Scientist: The target is a bacterial four helix bundle protein, or possibly one domain of it.

Its sequence: MKDFRDLKVWQKAVEFFETVVLDLEQFPKTEVVRIISGQVLRSASSISANIAEGYGRHKGAEYIHYLHIARGSTNESIDRYEKLKRLGYIDKKTFIDREGSLEEIRAMLTRMINRISE

The starting 94-residue minibinder: NATDARLLRIILTHERYMGREIVEQRRAAGLTDSTPDDVDRAIDALRALVAAGVTAETILALLAEVMEEVLGQSPEATARQMRFDRGILEWHRR

Folding the sequences together gives this model.
């Protein structure tokens, strides 16, 4: 029997969250950055938090519900990083790397949801 | 140690952003006299203690006090946020 910390998707979600914090430390301390930073930190932390919450419900419909929320937060994080790129705070190469990490998380969540639904 | 110090700085940066937002919302509702600058000062003090080698256990206990005293959070909300922060440290120690 595993702890939610043993889930690869949770680990990747936490690693992404840690990367977000390091990215935000590189940005100027303006009001626009403060607002966007709060938004992306909330969505990024929500990915791993909802995975952990769903795991505590064991399996079934409640687990799937929290995995859907985590996947939604993953998409929101992609949206936030697109905005950071368009505003010039990160370059295209950084965005592709961050988007790739989030796409991997999204694929893992989708696979988990499909497996539980079967 | 250096791994704990790195992780604590990540945790403190996250809690600064969340704490400033919480204080702004509570000020708008008339529920606190605390300001976002009070949050910055509290977090900066904790970051200085991390740099001085204070243990992760002590830093997290002090952070919980900041959440209740500066942010005005309930013990229940504080416990939820601290579980997330402790979870990060515990995973890296595994």
């Amino acid at each position: 029997m595993k702890d939610f910390r043993d889930l690869k998707v949770w680990q990747k979600a936490v690693e992404f969250f840690e990367t977000v914090v390091l990215d935000l430390e590189q940005f100027p301390k303006t009001e626009v950055v403060r607002i966007i930073s709060g938004q992306v930190l909330r969505s990024a932390s929500s990915i791993s938090a909802n995975i952990a919450e769903g795991y505590g419900r064991h399996k079934g419909a409640e687990y799937i519900h929290y995995l859907h929320i985590a996947r939604g937060s993953t998409n929101e994080s992609i949206d936030r990083y697109e905005k950071l790129k368009r505003l010039g705070y990160i370059d295209k190469k950084t965005f592709i790397d961050r988007e790739g990490s989030l796409e991997e998380i999204r694929a893992m969540l989708t696979r988990m949801i499909n497996r539980i639904s079967e | 140690n250096a791994t704990d110090a790195r992780l604590l700085r990540i945790i403190l940066t996250h809690e600064r952003y969340m704490g400033r937002e919480i204080v702004e919302q509570r000020r708008a509702a008339g529920l606190t006299d605390s300001t976002p600058d009070d949050v910055d000062r509290a977090i900066d003090a904790l970051r200085a203690l991390v740099a001085a080698g204070v243990t992760a256990e002590t830093i997290l206990a002090l952070l919980a006090e900041v959440m209740e005293e500066v942010l005005g959070q309930s013990p229940e909300a504080t416990a939820r946020q601290m579980r997330f922060d402790r979870g990060i440290l515990e995973w890296h120690r595994r």

What is the site like?

Colleague: It is mostly helical, with hydrophobic side chains among charged ones. All structures and binding outcomes here are computed, not measured.

Scientist: Binder Arg94, in the terminal loop, forms salt bridges with target Asp3 and Asp6 but sits near target Arg5. Does R94L gain or lose affinity?

Colleague: It loses predicted affinity, so the start remains the reference, our best design so far. No reliable pose emerges. The bridges probably outweigh the like-charge repulsion.

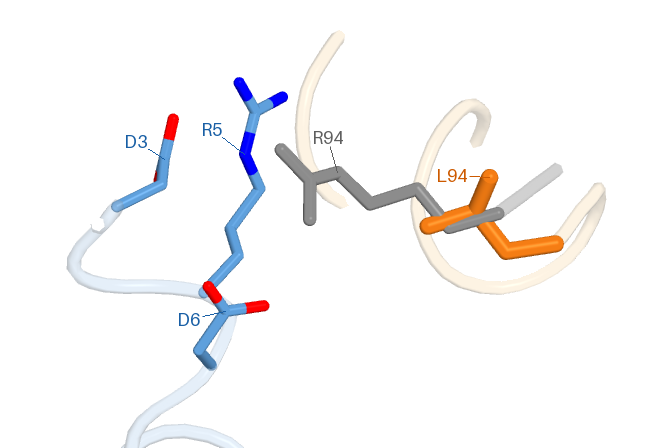
R94L beside target Asp3, Arg5 and Asp6, with the old side chain gray, the new one orange and target residues blue. These views use one predicted model apiece and draw its polar contacts as dashes; only those that persist from model to model count as bonds in the text.

Scientist: Binder His92, on helix 4, touches and hydrogen-bonds to target Glu18. Should I worry that H92R wrecks binding?

Colleague: No, it is predicted to enhance binding and becomes the reference. The arginine forms a salt bridge with that glutamate, which likely prefers a full positive charge.

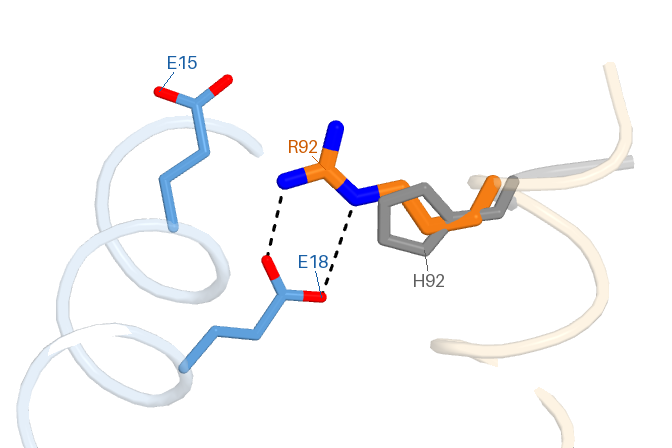
H92R beside target Glu15 and Glu18.

Scientist: Binder Ser34 lies in a loop, without lasting target contact. Would S34P mature affinity?

Colleague: Yes, in the predictions, and it is kept. Proline makes no lasting contact either, and binder Arg94 loses its bridge to target Asp3, so contacts don't explain the gain. Perhaps the loop stiffens.

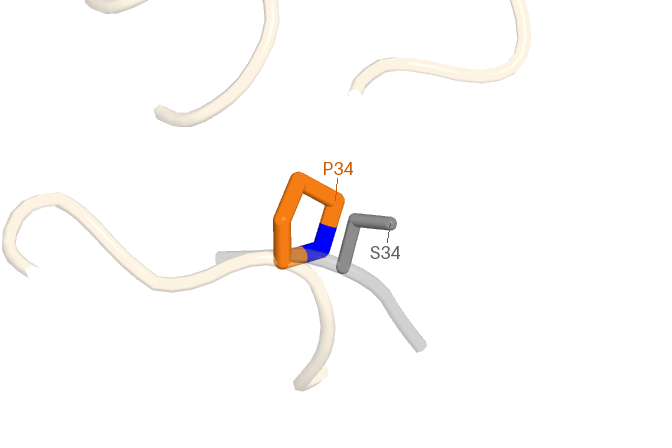
S34P, with no target residue close enough to draw.

Scientist: Binder loop residue Leu31 has no stable target contact. On helix 4, Gly87 grazes target Arg5 and Trp10, and Glu90 pairs with that arginine. Does L31E+G87D+E90D gain or lose affinity?

Colleague: It gains predicted affinity, and all three swaps carry forward. Both new aspartates form salt bridges with target Arg5, and binder Asp87 also meets target Phe4. Binder Arg94 regains target Asp3, while Glu31 finds no partner. Extra negative charge around target Arg5 plausibly helps, though no swap is isolated.

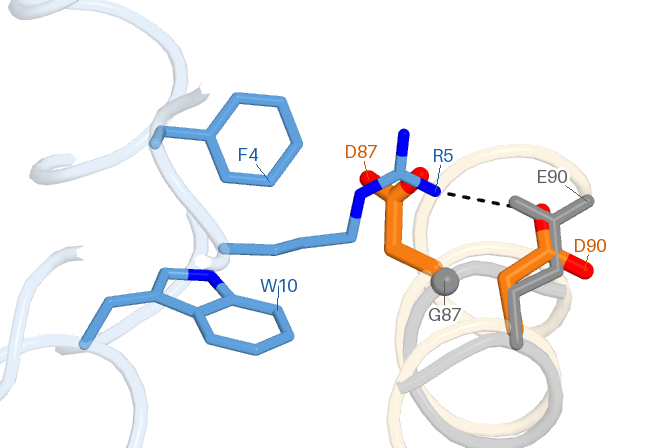
G87D+E90D beside target Phe4, Arg5 and Trp10.

Scientist: Binder Glu24, on helix 1, pairs with target Arg34, and binder Arg94 with target Asp3 and Asp6. Should E24W+R94M worry me?

Colleague: Yes, binding is predicted to worsen sharply, so the reference stands. There is no trustworthy pose, possibly because neither uncharged replacement can keep those salt bridges.

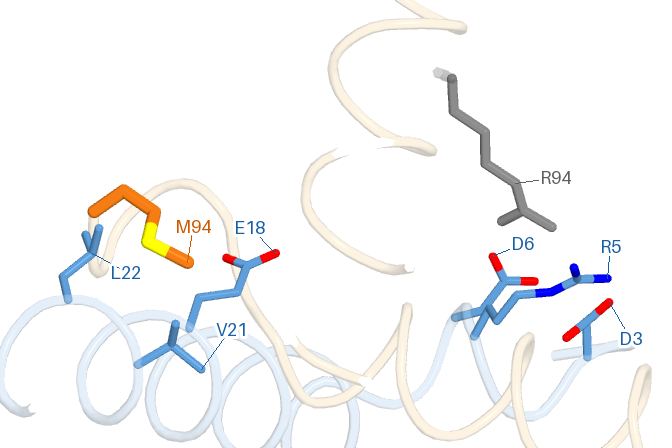
R94M, overlaid on the earlier pose, with target residues including Asp3, Arg5 and Asp6.

Scientist: Binder Ala5, on helix 1, doesn't engage the target. Is A5R affinity-maturing?

Colleague: No, predicted affinity stays about flat, and the swap is dropped. The new arginine finds no partner. Binder Arg94 loses its bridge to target Asp3, apparently at little cost.

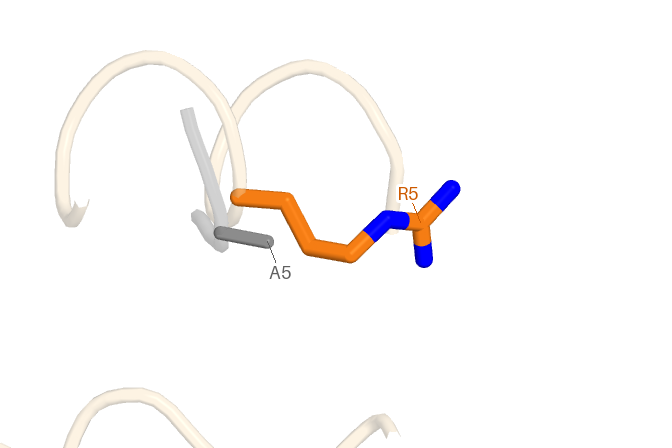
A5R, with no target residue within drawing range.

Scientist: Binder Tyr17, on helix 1, rests against target Arg34, Ser37 and Leu41, while binder Glu68, on helix 3, has no lasting contact. Which way does Y17M+E68R move affinity?

Colleague: Upward, by prediction, making this the reference. The methionine lies against target Leu24, Glu25 and Leu41, and binder Arg68 remains uninvolved. Binder Glu21 switches its bridge from target Arg42 to Arg34, which no longer sits near binder Arg20, and binder Asp87 adds a backbone hydrogen bond to target Arg5. Flexible methionine may fit the leucine patch better, but the swaps' effects can't be separated.

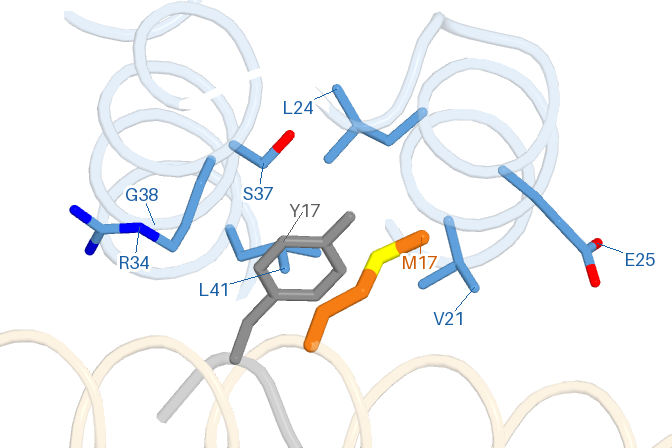
Y17M among target Leu24, Glu25, Arg34, Ser37 and Leu41.

Scientist: M17Y+D87S+R92H changes that methionine, the aspartate on target Phe4 and Arg5, and the arginine on target Glu18. Is binding at risk?

Colleague: Yes, it is predicted to be far worse, so nothing carries forward. The tyrosine returns toward target Arg34, the serine touches target Phe4 and Trp10, and the histidine hydrogen-bonds to target Glu18. Two salt bridges vanish from helix 4 and binder Arg20 again approaches target Arg34, which probably hurts in combination.

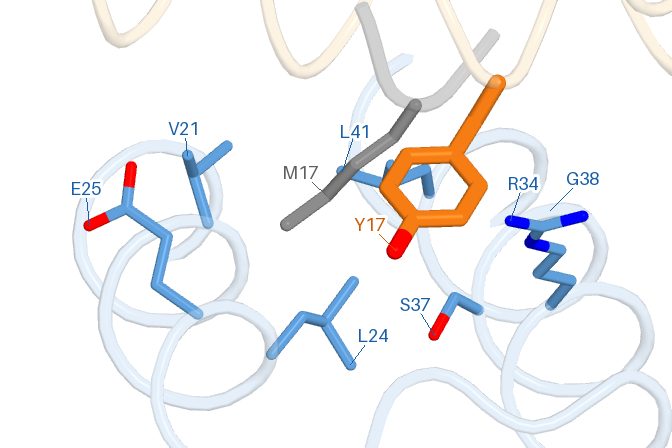
M17Y among target Leu24, Glu25, Arg34, Ser37 and Leu41.

Scientist: Binder Ile10, on helix 1, covers target Glu18, Val21 and Leu22. Binder Glu21 pairs with target Arg34, and binder Arg94 with target Asp3 and Asp6. Would I10G+E21Q+R94S mature affinity?

Colleague: No, it severely erodes predicted affinity and is discarded. No dependable pose is found. Lost packing, lost charges and glycine's tendency to loosen helices could all contribute.

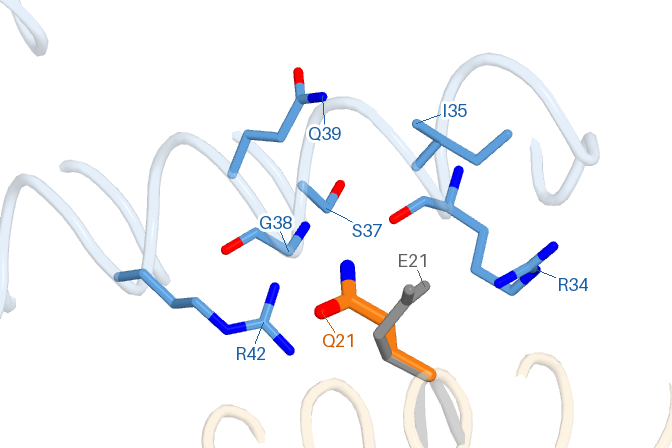
E21Q, overlaid on the earlier pose, near target Arg34, Gly38 and Arg42.

Scientist: I10Y+H14F changes that same isoleucine and binder His14, a turn along, which contacts target Phe17, Val21 and Leu41. Should I fear for binding?

Colleague: Yes, modelled binding falls steeply, and the reference holds. The design has no convincing placement. The larger side chains may crowd this patch, though either could be responsible.

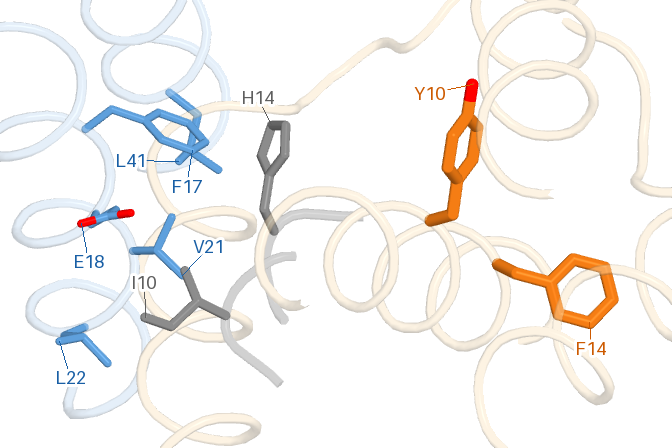
I10Y+H14F, overlaid on the earlier pose, near target Phe17, Glu18, Val21, Leu22 and Leu41.

Scientist: Binder Thr13, on helix 1, touches target Val21 and Glu25. Binder Phe84, on helix 4, meets target Phe17 and Ser45. Does T13K+F84L gain or lose affinity?

Colleague: It loses a great deal of predicted affinity and is set aside. Without a reliable pose, I can only suggest that lysine is too long or that leucine can't replace the aromatic contact.

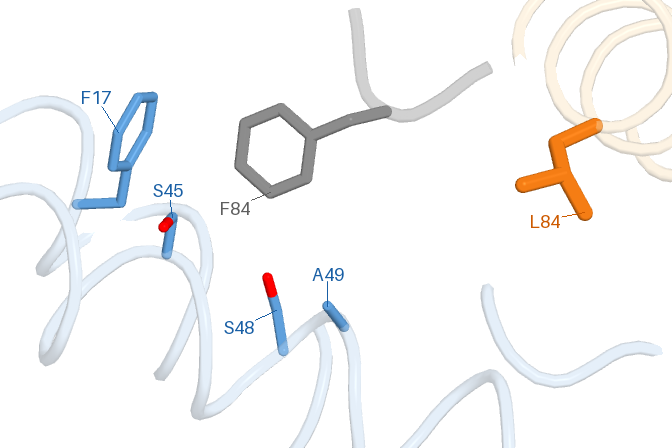
F84L, overlaid on the earlier pose, near target Phe17, Ser45, Ser48 and Ala49.

Scientist: Binder Trp91, on helix 4, spans target Arg5, Trp10, Gln11, Val14 and Glu15. Does W91L count as affinity maturation?

Colleague: No, computed affinity drops sharply, so tryptophan stays. No credible pose remains. Leucine is hydrophobic too, but probably too small to cover that surface.

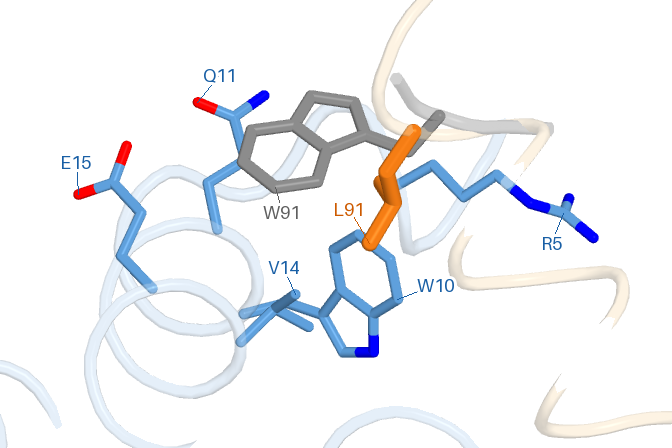
W91L, overlaid on the earlier pose, near target Arg5, Trp10, Gln11, Val14 and Glu15.

Scientist: Binder Ala48, on helix 2, makes no sustained target contact. Could A48E wreck binding?

Colleague: No, it is predicted to leave binding about the same, and the reference is unchanged. The glutamate doesn't engage the target either, which likely explains that.

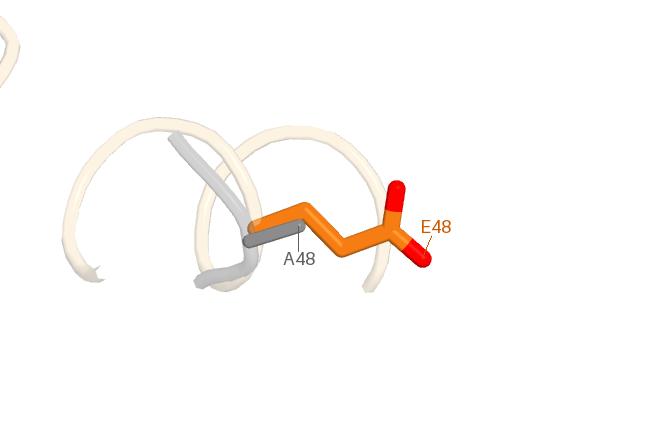
A48E, with no target residue near enough to show.

Scientist: On binder helix 1, Leu7 just brushes target Glu18, and Ile22 has no stable contact. Does L7I+I22R raise or lower affinity?

Colleague: It raises predicted affinity and becomes the reference. The new isoleucine still only brushes that glutamate, and the arginine finds no partner. Binder Asp87 loses its packing and backbone hydrogen bond with target Arg5 but keeps the salt bridge. These contacts don't account for the gain.

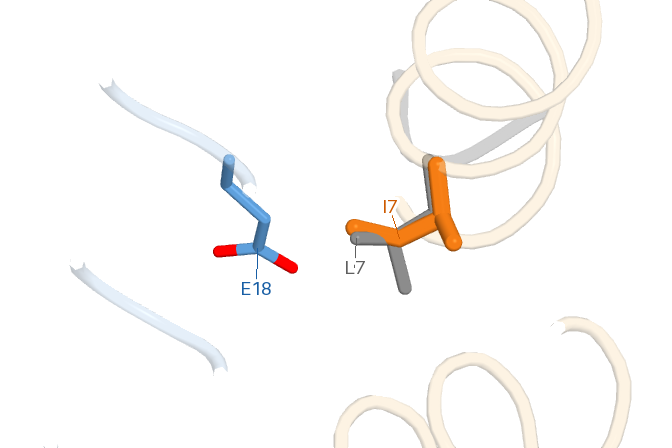
L7I beside target Glu18.

Scientist: Binder Glu21 pairs with target Arg34, binder Glu24 leans on it, and binder Leu71, on helix 3, is uninvolved. Need I worry about E21D+E24R+L71F?

Colleague: Yes, binding is predicted to worsen, so it isn't kept. The aspartate bridges both target Arg34 and Arg42, but the new arginine puts positive charge against target Arg34. The phenylalanine makes no lasting contact, and binder Met17 loses target Glu25. Repulsion is a plausible cause, though it isn't isolated.

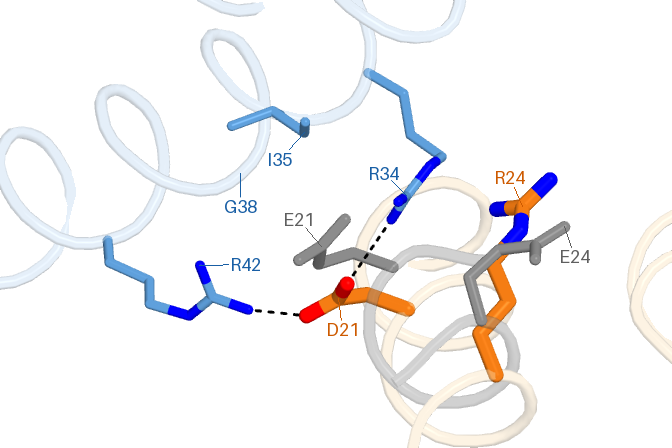
E21D+E24R beside target Arg34, Ile35, Gly38 and Arg42.

Scientist: With binder Glu24 against target Arg34, and binder Trp91 across target Trp10, Gln11, Val14 and Glu15, would E24Q+W91N mature affinity?

Colleague: No, predicted affinity erodes badly, and the reference stays. No clear pose emerges. Losing the broad ring may suffice, as W91L suggests, though E24Q could contribute.

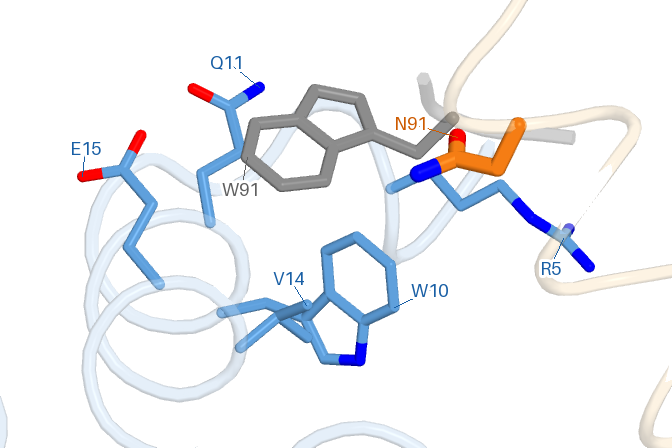
W91N, overlaid on the earlier pose, near target Arg5, Trp10, Gln11, Val14 and Glu15.

Scientist: Which design is best overall?

Colleague: The one carrying L7I+Y17M+I22R+L31E+S34P+E68R+G87D+E90D+H92R. It is predicted to bind far better than the start, with a confidently modelled interface.

Its sequence: NATDARILRIILTHERMMGRERVEQRRAAGETDPTPDDVDRAIDALRALVAAGVTAETILALLAEVMREVLGQSPEATARQMRFDRDILDWRRR

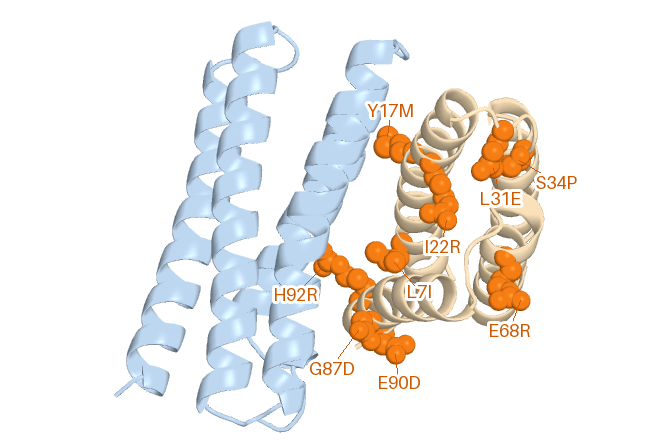
The final complex, with the target pale blue, the binder pale orange and side chains that differ from the start as orange spheres.

Scientist: So what does this target want from a binder?

Colleague: The predictions favor a packed center on binder helices 1 and 4, flanked by complementary charges. Binder Ile10, Thr13, His14, Met17 and Met18 cover the patch around target Val21 and Leu41. Binder Phe84 and Ile88 meet target Phe17, and position 91 favors tryptophan's broad ring.

For charge, they favor acids at binder 87 and 90 facing target Arg5, and at 21 and 24 facing target Arg34. Arginine suits binder 92, opposite target Glu18, and 94, opposite target Asp3 and Asp6. Proline is favored at binder 34, outside the interface.

Single swaps argue against leucine at binder 91 or 94. Less certainly, because those swaps come in groups, the predictions disfavor glycine at 10, bigger aromatics at 10 and 14, lysine at 13, leucine at 84 and positive charge at 24.